The site on fibroblast growth factor 1 posed a problem of mixed chemistry. Leucines and aromatic rings lay among charged side chains and exposed backbone groups, so a binder had to cover greasy surface without leaving buried polar atoms short of partners. A helical minibinder of 86 residues was edited against this site. All structures and changes in binding described here were computed, and none was measured.

Target sequence: MAEGEITTFAALTERFNLPLGNYKKPKLLYCSNGGHFLRILPDGTVDGTRDRSDQHIQLQLSAESAGEVYIKGTETGQYLAMDTEGLLYGSQTPNEECLFLERLEENHYNTYTSKKHAEKNWFVGLKKNGSCKRGPRTHYGQKAILFLPLPVSSD

Starting binder: GIKRYLKRVVKKIEKYLKKILKLIAKGDRKGALKVFKKASKLIRKHENRVNYIGEHYMDPEIVLLARKFILSAQLIKNLKKEVEAQ

The predicted pose of the binder on its target:
């Protein structure tokens, strides 16, 4: 099955090394697999919720370098991280487990892979029920790994 | 409304991008430059409004459409620089 594995957008964005976001303001990371927003709870638990009013879904993304981002919960100041077992957690201090490779996919959603475990292709992912998908259970083609940065509404 | 507007401008810019890539692949530099001129006009007319919409609406479809336009615009700008440098 020769899918157009590299289509116009993904291939060109990589060729030109285009920045995939200018994150001056906090964002919500919307997961297409169930409609959950990524959440970093005060106890360091990471999951997803559909509650748009939840205070722990507002995330500040910041570029470390082109295509590399930190993802920080604005309420608690915790950084999204992935441990050696592929479990997502919130870290009080930025460390090497907090860096993610941000990539644009053909459907214009983003994926985030652990930089520290880049050779394993471990993605940030949420199951349909909103619980985290462990890195070893993630792979290309899953809806669970697709995130769209949405603005935080303040009307 | 907003989705119909975005779908319309996305359709136009994607059509220009496809045409530009085809002309570049054929080696038709002069033809590509003519399409770049038209695409640049479309981008100048809509880019600010589309960017504003994508930064202020929480609807995933609206955000996706806005991203399609903005990323296509960025790609066209980079392709134009590349062709002009030949």
């Amino acid at each position: 099955m020769a899918e157009g594995e590299i289509t116009t957008f993904a291939a060109l964005t990589e060729r030109f090394n285009l920045p995939l976001g200018n994150y001056k303001k906090p964002k919500l990371l919307y997961c297409s697999n169930g409609g959950h927003f990524l959440r970093i709870l005060p106890d360091g638990t990471v999951d997803g919720t559909r509650d748009r009013s939840d205070q722990h879904i507002q995330l500040q993304l910041s570029a470390e370098s082109a295509g590399e981002v930190y993802i920080k919960g604005t309420e608690t100041g915790q950084y999204l991280a992935m441990d050696t077992e592929g479990l997502l957690y919130g870290s009080q201090t930025p460390n090497e487990e907090c860096l993610f490779l941000e990539r644009l996919e053909e459907n214009h959603y983003n994926t985030y892979t652990s930089k520290k475990h880049a050779e394993k292709n471990w993605f940030v992912g949420l199951k349909k029920n909103g619980s985290c998908k462990r890195g070893p259970r993630t792979h290309y083609g899953q809806k669970a790994i697709l995130f769209l940065p949405l603005p935080v509404s303040s009307d | 409304g907003i989705k119909r507007y975005l779908k319309r401008v996305v359709k136009k810019i994607e059509k220009y991008l496809k045409k530009i890539l085809k002309l570049i692949a054929k080696g038709d530099r002069k033809g590509a430059l003519k399409v770049f001129k038209k695409a640049s006009k479309l981008i100048r007319k809509h880019e600010n409004r589309v960017n504003y919409i994508g930064e202020h609406y929480m609807d995933p479809e609206i955000v996706l459409l806005a991203r399609k336009f903005i990323l296509s615009a960025q790609l066209i700008k980079n392709l134009k620089k590349e062709v002009e440098a030949q």

In the starting model, the binder's third helix made most of the contacts, reaching from the target's strands to a short helix near the target's N terminus.

Round 1 changed R to V at position 67, in the third helix. The arginine had hydrogen-bonded to the target's N110 and H108 backbone and rested against L148. With valine introduced, the predicted complex was far weaker. No reliable binding pose emerged, probably because a short hydrocarbon could not replace those hydrogen bonds.

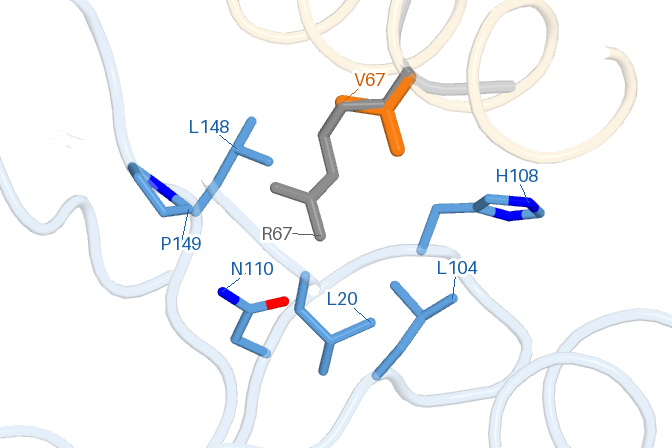
R to V at position 67, overlaid on the earlier pose, with the old side chain gray, the new one orange and target residues including H108, N110 and L148 blue. Each close-up shows one of several predicted models, with close polar atoms joined by dashes; the discussion ignores those that don't recur across predictions.

Round 2 combined P to L at position 60 with R to I at position 67. The proline had touched target Y30, and the arginine had bonded to H108 and N110. The computed verdict was a severely impaired binder. It could not be placed with confidence. Losing the arginine may have been enough, so the proline's importance remained unknown.

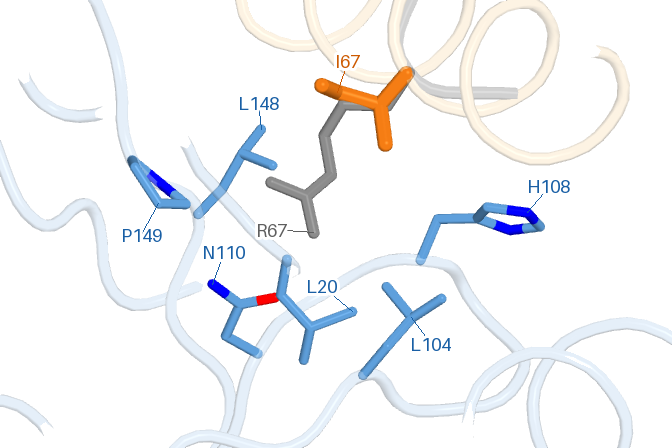
R to I at position 67, overlaid on the earlier pose near target H108, N110 and L148.

Round 3 made M to V at position 58, in the loop before the third helix, and E to L at position 82, near that helix's end. The methionine had touched target R52 and S153, while the glutamate had formed a salt bridge with R15 and leaned on F16. For predicted binding, the pair was inconsequential, and it was not kept. V58 added contact with target P151 and S154, whereas L82 found no lasting partner. A gain may have offset a loss, or neither mattered much.

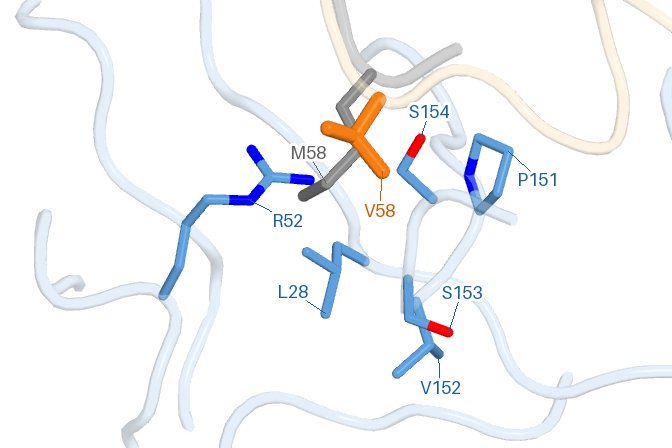
M to V at position 58, with target R52, P151, S153 and S154.

Round 4 tried H to M at position 56, in the second helix, and L to Y at position 64, in the third. The histidine had grazed target P151, and the leucine had nestled against H108, Y109 and L148. This sequence was predicted to bind more loosely. M56 made no stable contact, and Y64 gained a hydrogen bond to the target's N107 backbone but lost L148. The ring may have fitted less well than leucine, though neither edit was tested alone.

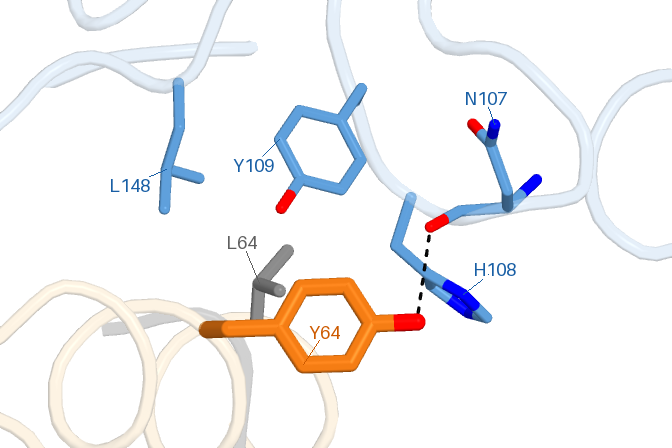
L to Y at position 64, with target N107, H108, Y109 and L148.

Round 5 paired Y to W at position 52, in the second helix, with M to N at position 58. The tyrosine had no regular partner, and the methionine had lain against target R52 and S153. Modelled affinity increased, making this the best design so far. W52 only brushed target D155, while N58 hydrogen-bonded to R52, to the V152 backbone and, through its own backbone, to S154. Binder E55 traded its salt bridge with target K27 for a hydrogen bond to N22, and binder P60 reached L150. Better seating of this region may have helped, but neither edit could be credited separately.

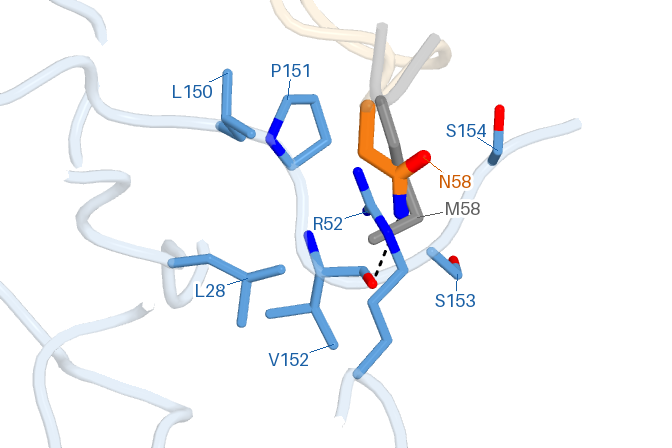
M to N at position 58, with target R52, V152 and S154.

Round 6, with both edits carried forward, changed N to Q at position 58, lengthening the residue that had bonded to target R52, V152 and S154. The predicted complex was about as tight, and asparagine stayed. Q58 bonded to the target's P151 backbone instead, which suggested that the asparagine's particular network was dispensable.

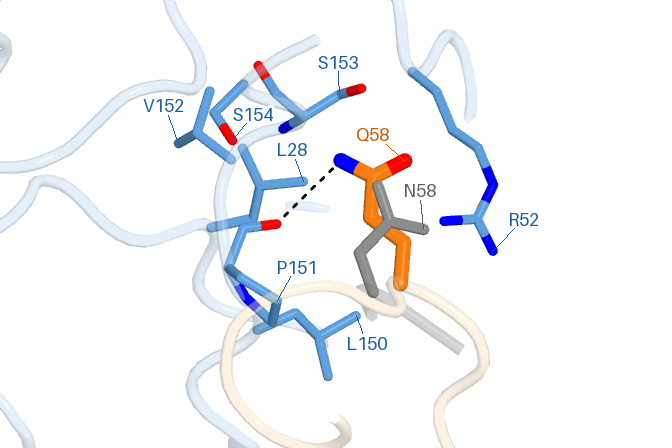
N to Q at position 58, with target R52 and P151 through S154.

Round 7 made H to S at position 56 and Y to E at position 57. The histidine had touched target D155 and shared a backbone hydrogen bond with it, while the loop tyrosine had skimmed P151, S154 and D155. The prediction was an impaired binder. S56 preserved the D155 contacts, but E57 no longer reached that residue, and binder N58 lost its hydrogen bonds to V152 and S154. Repulsion between the new glutamate and target D155 was one possible cause.

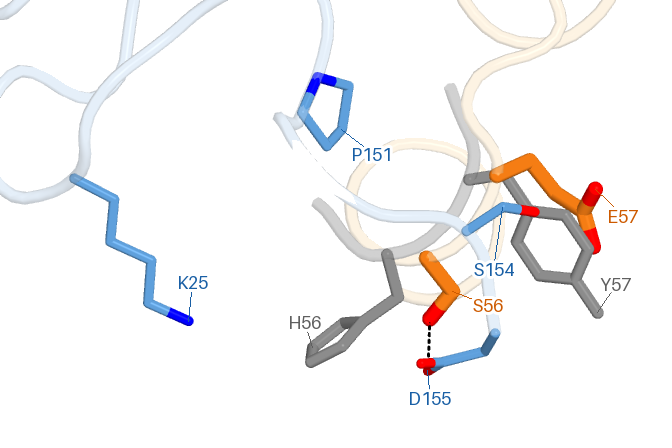
H to S at position 56 and Y to E at position 57, with target K25, P151, S154 and D155.

Round 8 changed E to D at position 55, where the glutamate had hydrogen-bonded to target N22. The edit made little difference to computed binding and was left behind. The shorter aspartate lost that bond and only grazed target P151, so the bond probably contributed little.

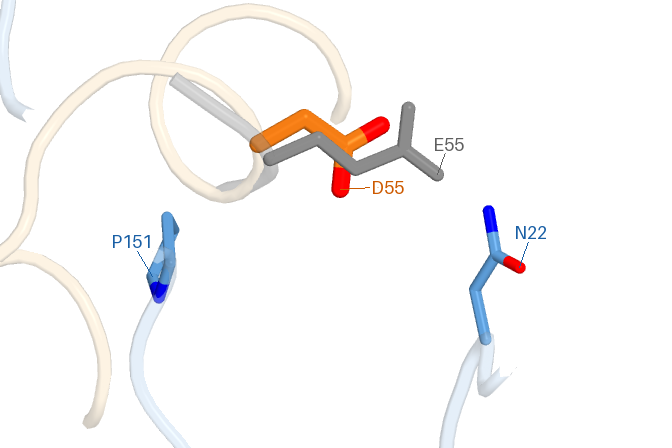
E to D at position 55, with target N22 and P151.

Round 9 tried R to L at position 67. Here the arginine had bonded to target N110 and the backbones of L20 and H108. The leucine sequence was predicted to bind far more loosely. It had no dependable pose, and like valine and isoleucine, leucine offered no side-chain hydrogen-bond donor, the likely shared defect.

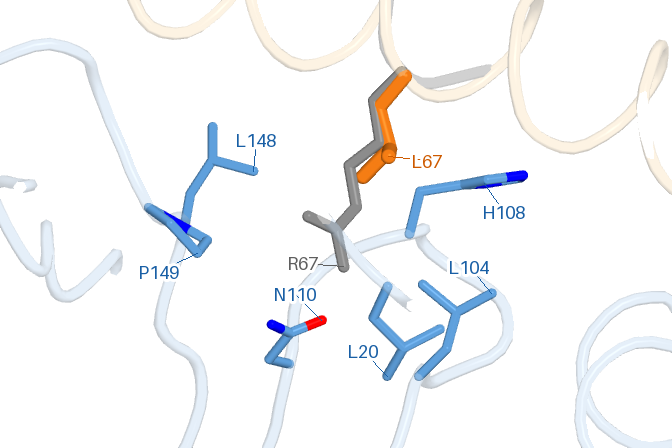
R to L at position 67, overlaid on the earlier pose near target L20, H108 and N110.

Round 10 combined I to M at position 24, L to F at position 42 and E to D at position 55. Of these residues in the first two helices, only the glutamate had a steady partner, target N22. Predicted affinity was maintained, and the edits were not adopted. M24 brushed target M1, F42 stayed off the interface and D55 again grazed P151, all apparently too peripheral to matter.

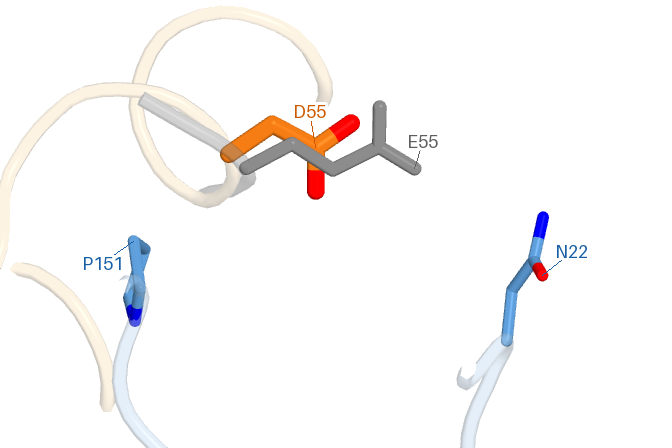
E to D at position 55, beside target N22 and P151.

Round 11 brought N to M at position 58, R to K at position 67 and N to F at position 78. N58 had engaged target R52 and P151 through S154, R67 had bonded to L20, H108 and N110, and N78, in the third helix, had touched F16. With these edits the modelled complex was tighter, and all three entered the best design so far. M58 touched target V152 and S153 without the former hydrogen bonds, K67 kept the bonds to H108 and N110, and F78 covered L18 as well as F16. An aromatic ring on that greasy patch was a plausible source of the gain, though it was never isolated.

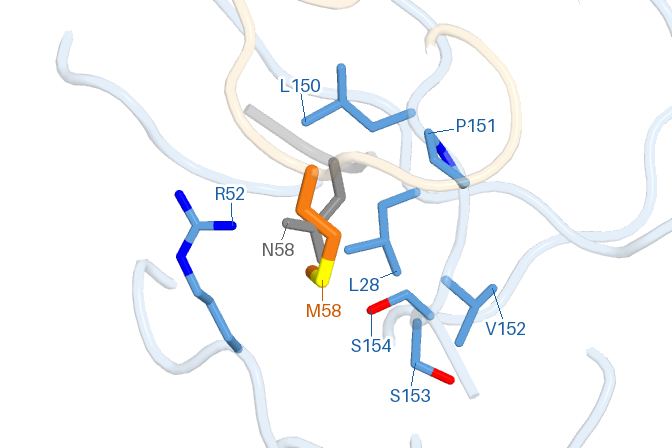
N to M at position 58, with target R52, V152 and S153.

Round 12 made L to A at position 64 and L to P at position 75. L64 had sat against target H108, Y109 and L148, and L75 among F9, L12, T13, F16 and L18. The computed result was a greatly impaired binder, with no trustworthy pose. Both edits removed hydrophobic bulk, and proline, which lacks a backbone NH, probably also disrupted the third helix.

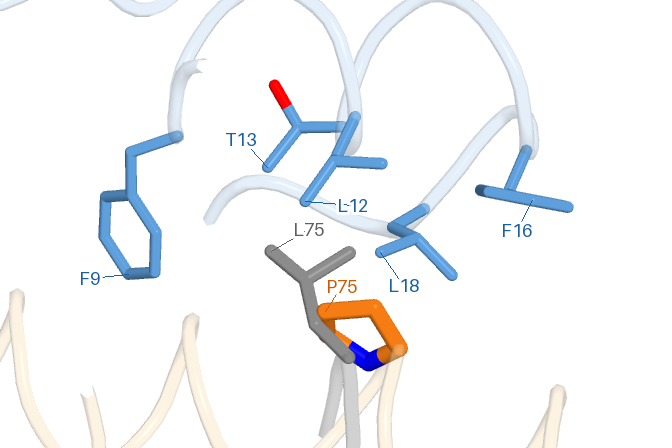
L to P at position 75, with target F9, L12, T13, F16 and L18.

Round 13 changed V to A at position 63, where the valine had pressed against target L148 and L150. For predicted binding this was beneficial, and the variant became the best design so far. A63 made only glancing contact, but binder M58 gained target L28 and a backbone hydrogen bond to R52, and binder P60 regained L150. The smaller side chain may have let the neighbouring loop settle closer.

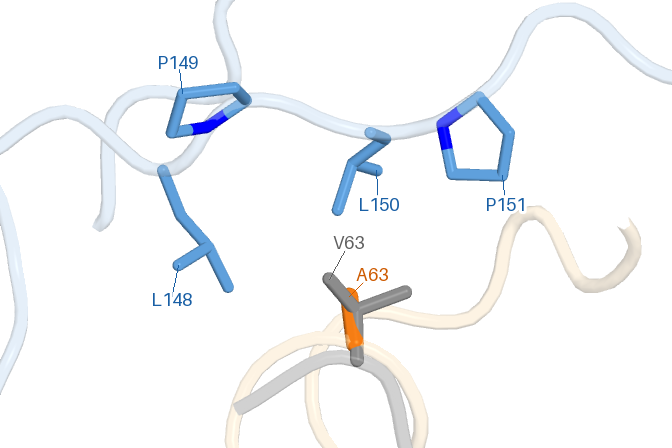
V to A at position 63, with target L148 through P151.

Round 14 combined K to H at position 67, L to E at position 75 and L to K at position 79. The lysine had bonded to target H108 and N110, L75 had filled the patch between F9 and L18, and L79 had touched F16. This sequence was expected to bind far more loosely, and no convincing pose was found. Charges on the greasy patch were likely costly, and histidine may have lacked lysine's reach, but the effects could not be separated.

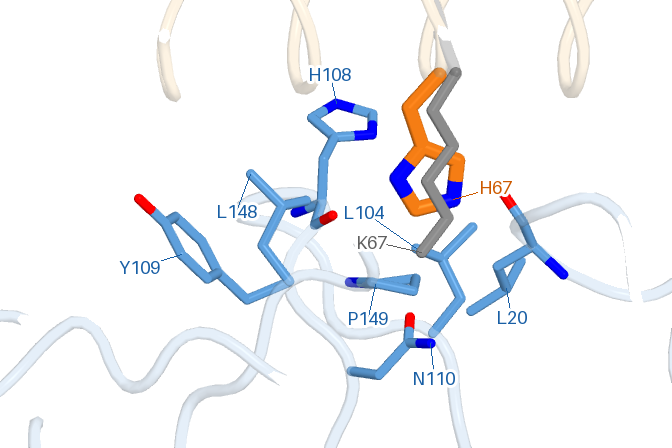
K to H at position 67, with target H108, Y109 and N110.

Round 15 made M to I at position 58, L to I at position 64 and L to Y at position 71. M58 had contacted target L28, R52, L150, V152 and S153; L64 had met H108, Y109 and L148; and L71 had touched F9 and L104. Computed affinity decreased sharply. I58 lost V152 and S153, I64 kept the same partners, and Y71 added L20 and a hydrogen bond to the G21 backbone. Farther along, binder Q74 lost target L18 and binder E82 lost its salt bridge to R15. The bulky tyrosine may have shifted the helix, but the contacts did not explain so large a drop.

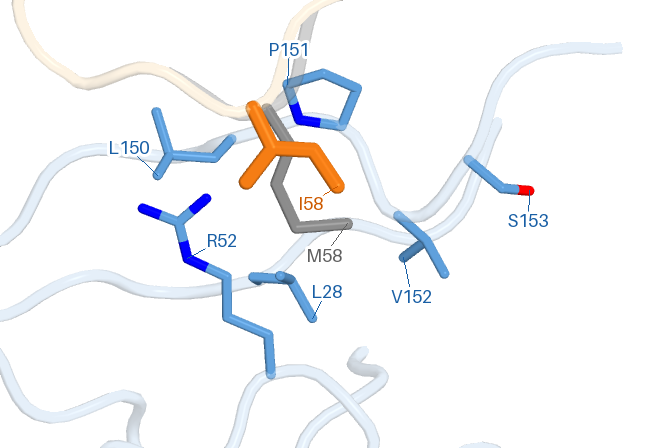
M to I at position 58, with target L28, R52, L150, V152 and S153.

Round 16 changed E to W at position 82, where the glutamate had paired with target R15 and touched F16. With tryptophan introduced, predicted binding was essentially no different, and glutamate stayed. W82 merely brushed target M1, and binder Q74 lost L18, suggesting that neither that contact nor the salt bridge was essential.

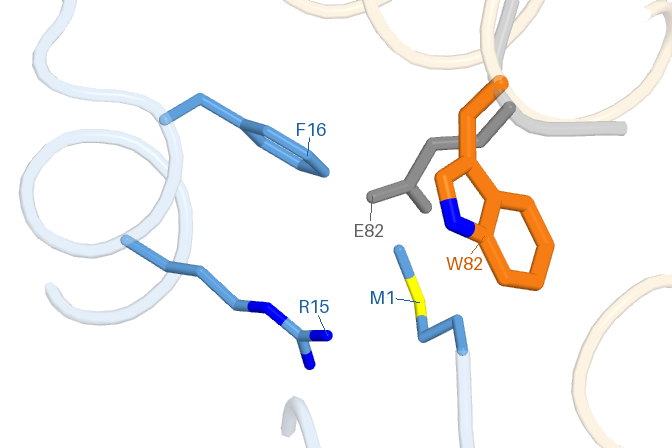
E to W at position 82, with target M1, R15 and F16.

The best design overall came from round 13. It carried Y to W at position 52, V to A at position 63, R to K at position 67 and N to F at position 78, with position 58 back at methionine. It was predicted to bind far better than the start, with a confidently modelled interface.

Final binder: GIKRYLKRVVKKIEKYLKKILKLIAKGDRKGALKVFKKASKLIRKHENRVNWIGEHYMDPEIALLAKKFILSAQLIKFLKKEVEAQ

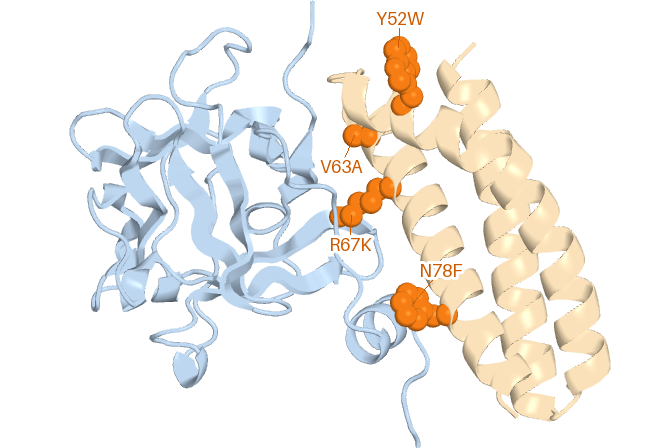
The final complex, with the target pale blue, the binder pale orange and side chains that differ from the start as orange spheres.

The predictions favored an intact third helix that met both kinds of chemistry on the target. At binder position 67 they called for a long, positively charged hydrogen-bond donor, lysine or arginine, to reach target N110 and the H108 backbone. The best design covered the target's patch from F9 to L18 with hydrophobic L75, F78 and L79, set L64 and L71 against the strands, and did better with alanine than valine at position 63. Binder position 58 accepted several side chains, and the glutamates at 55 and 82 appeared replaceable. The clearest thing to avoid was a branched hydrocarbon at 67. On the less direct evidence of combined edits, the predictions also disfavored proline at 75, charges at 75 and 79, glutamate at 57 and replacement of the leucines at 64 and 71.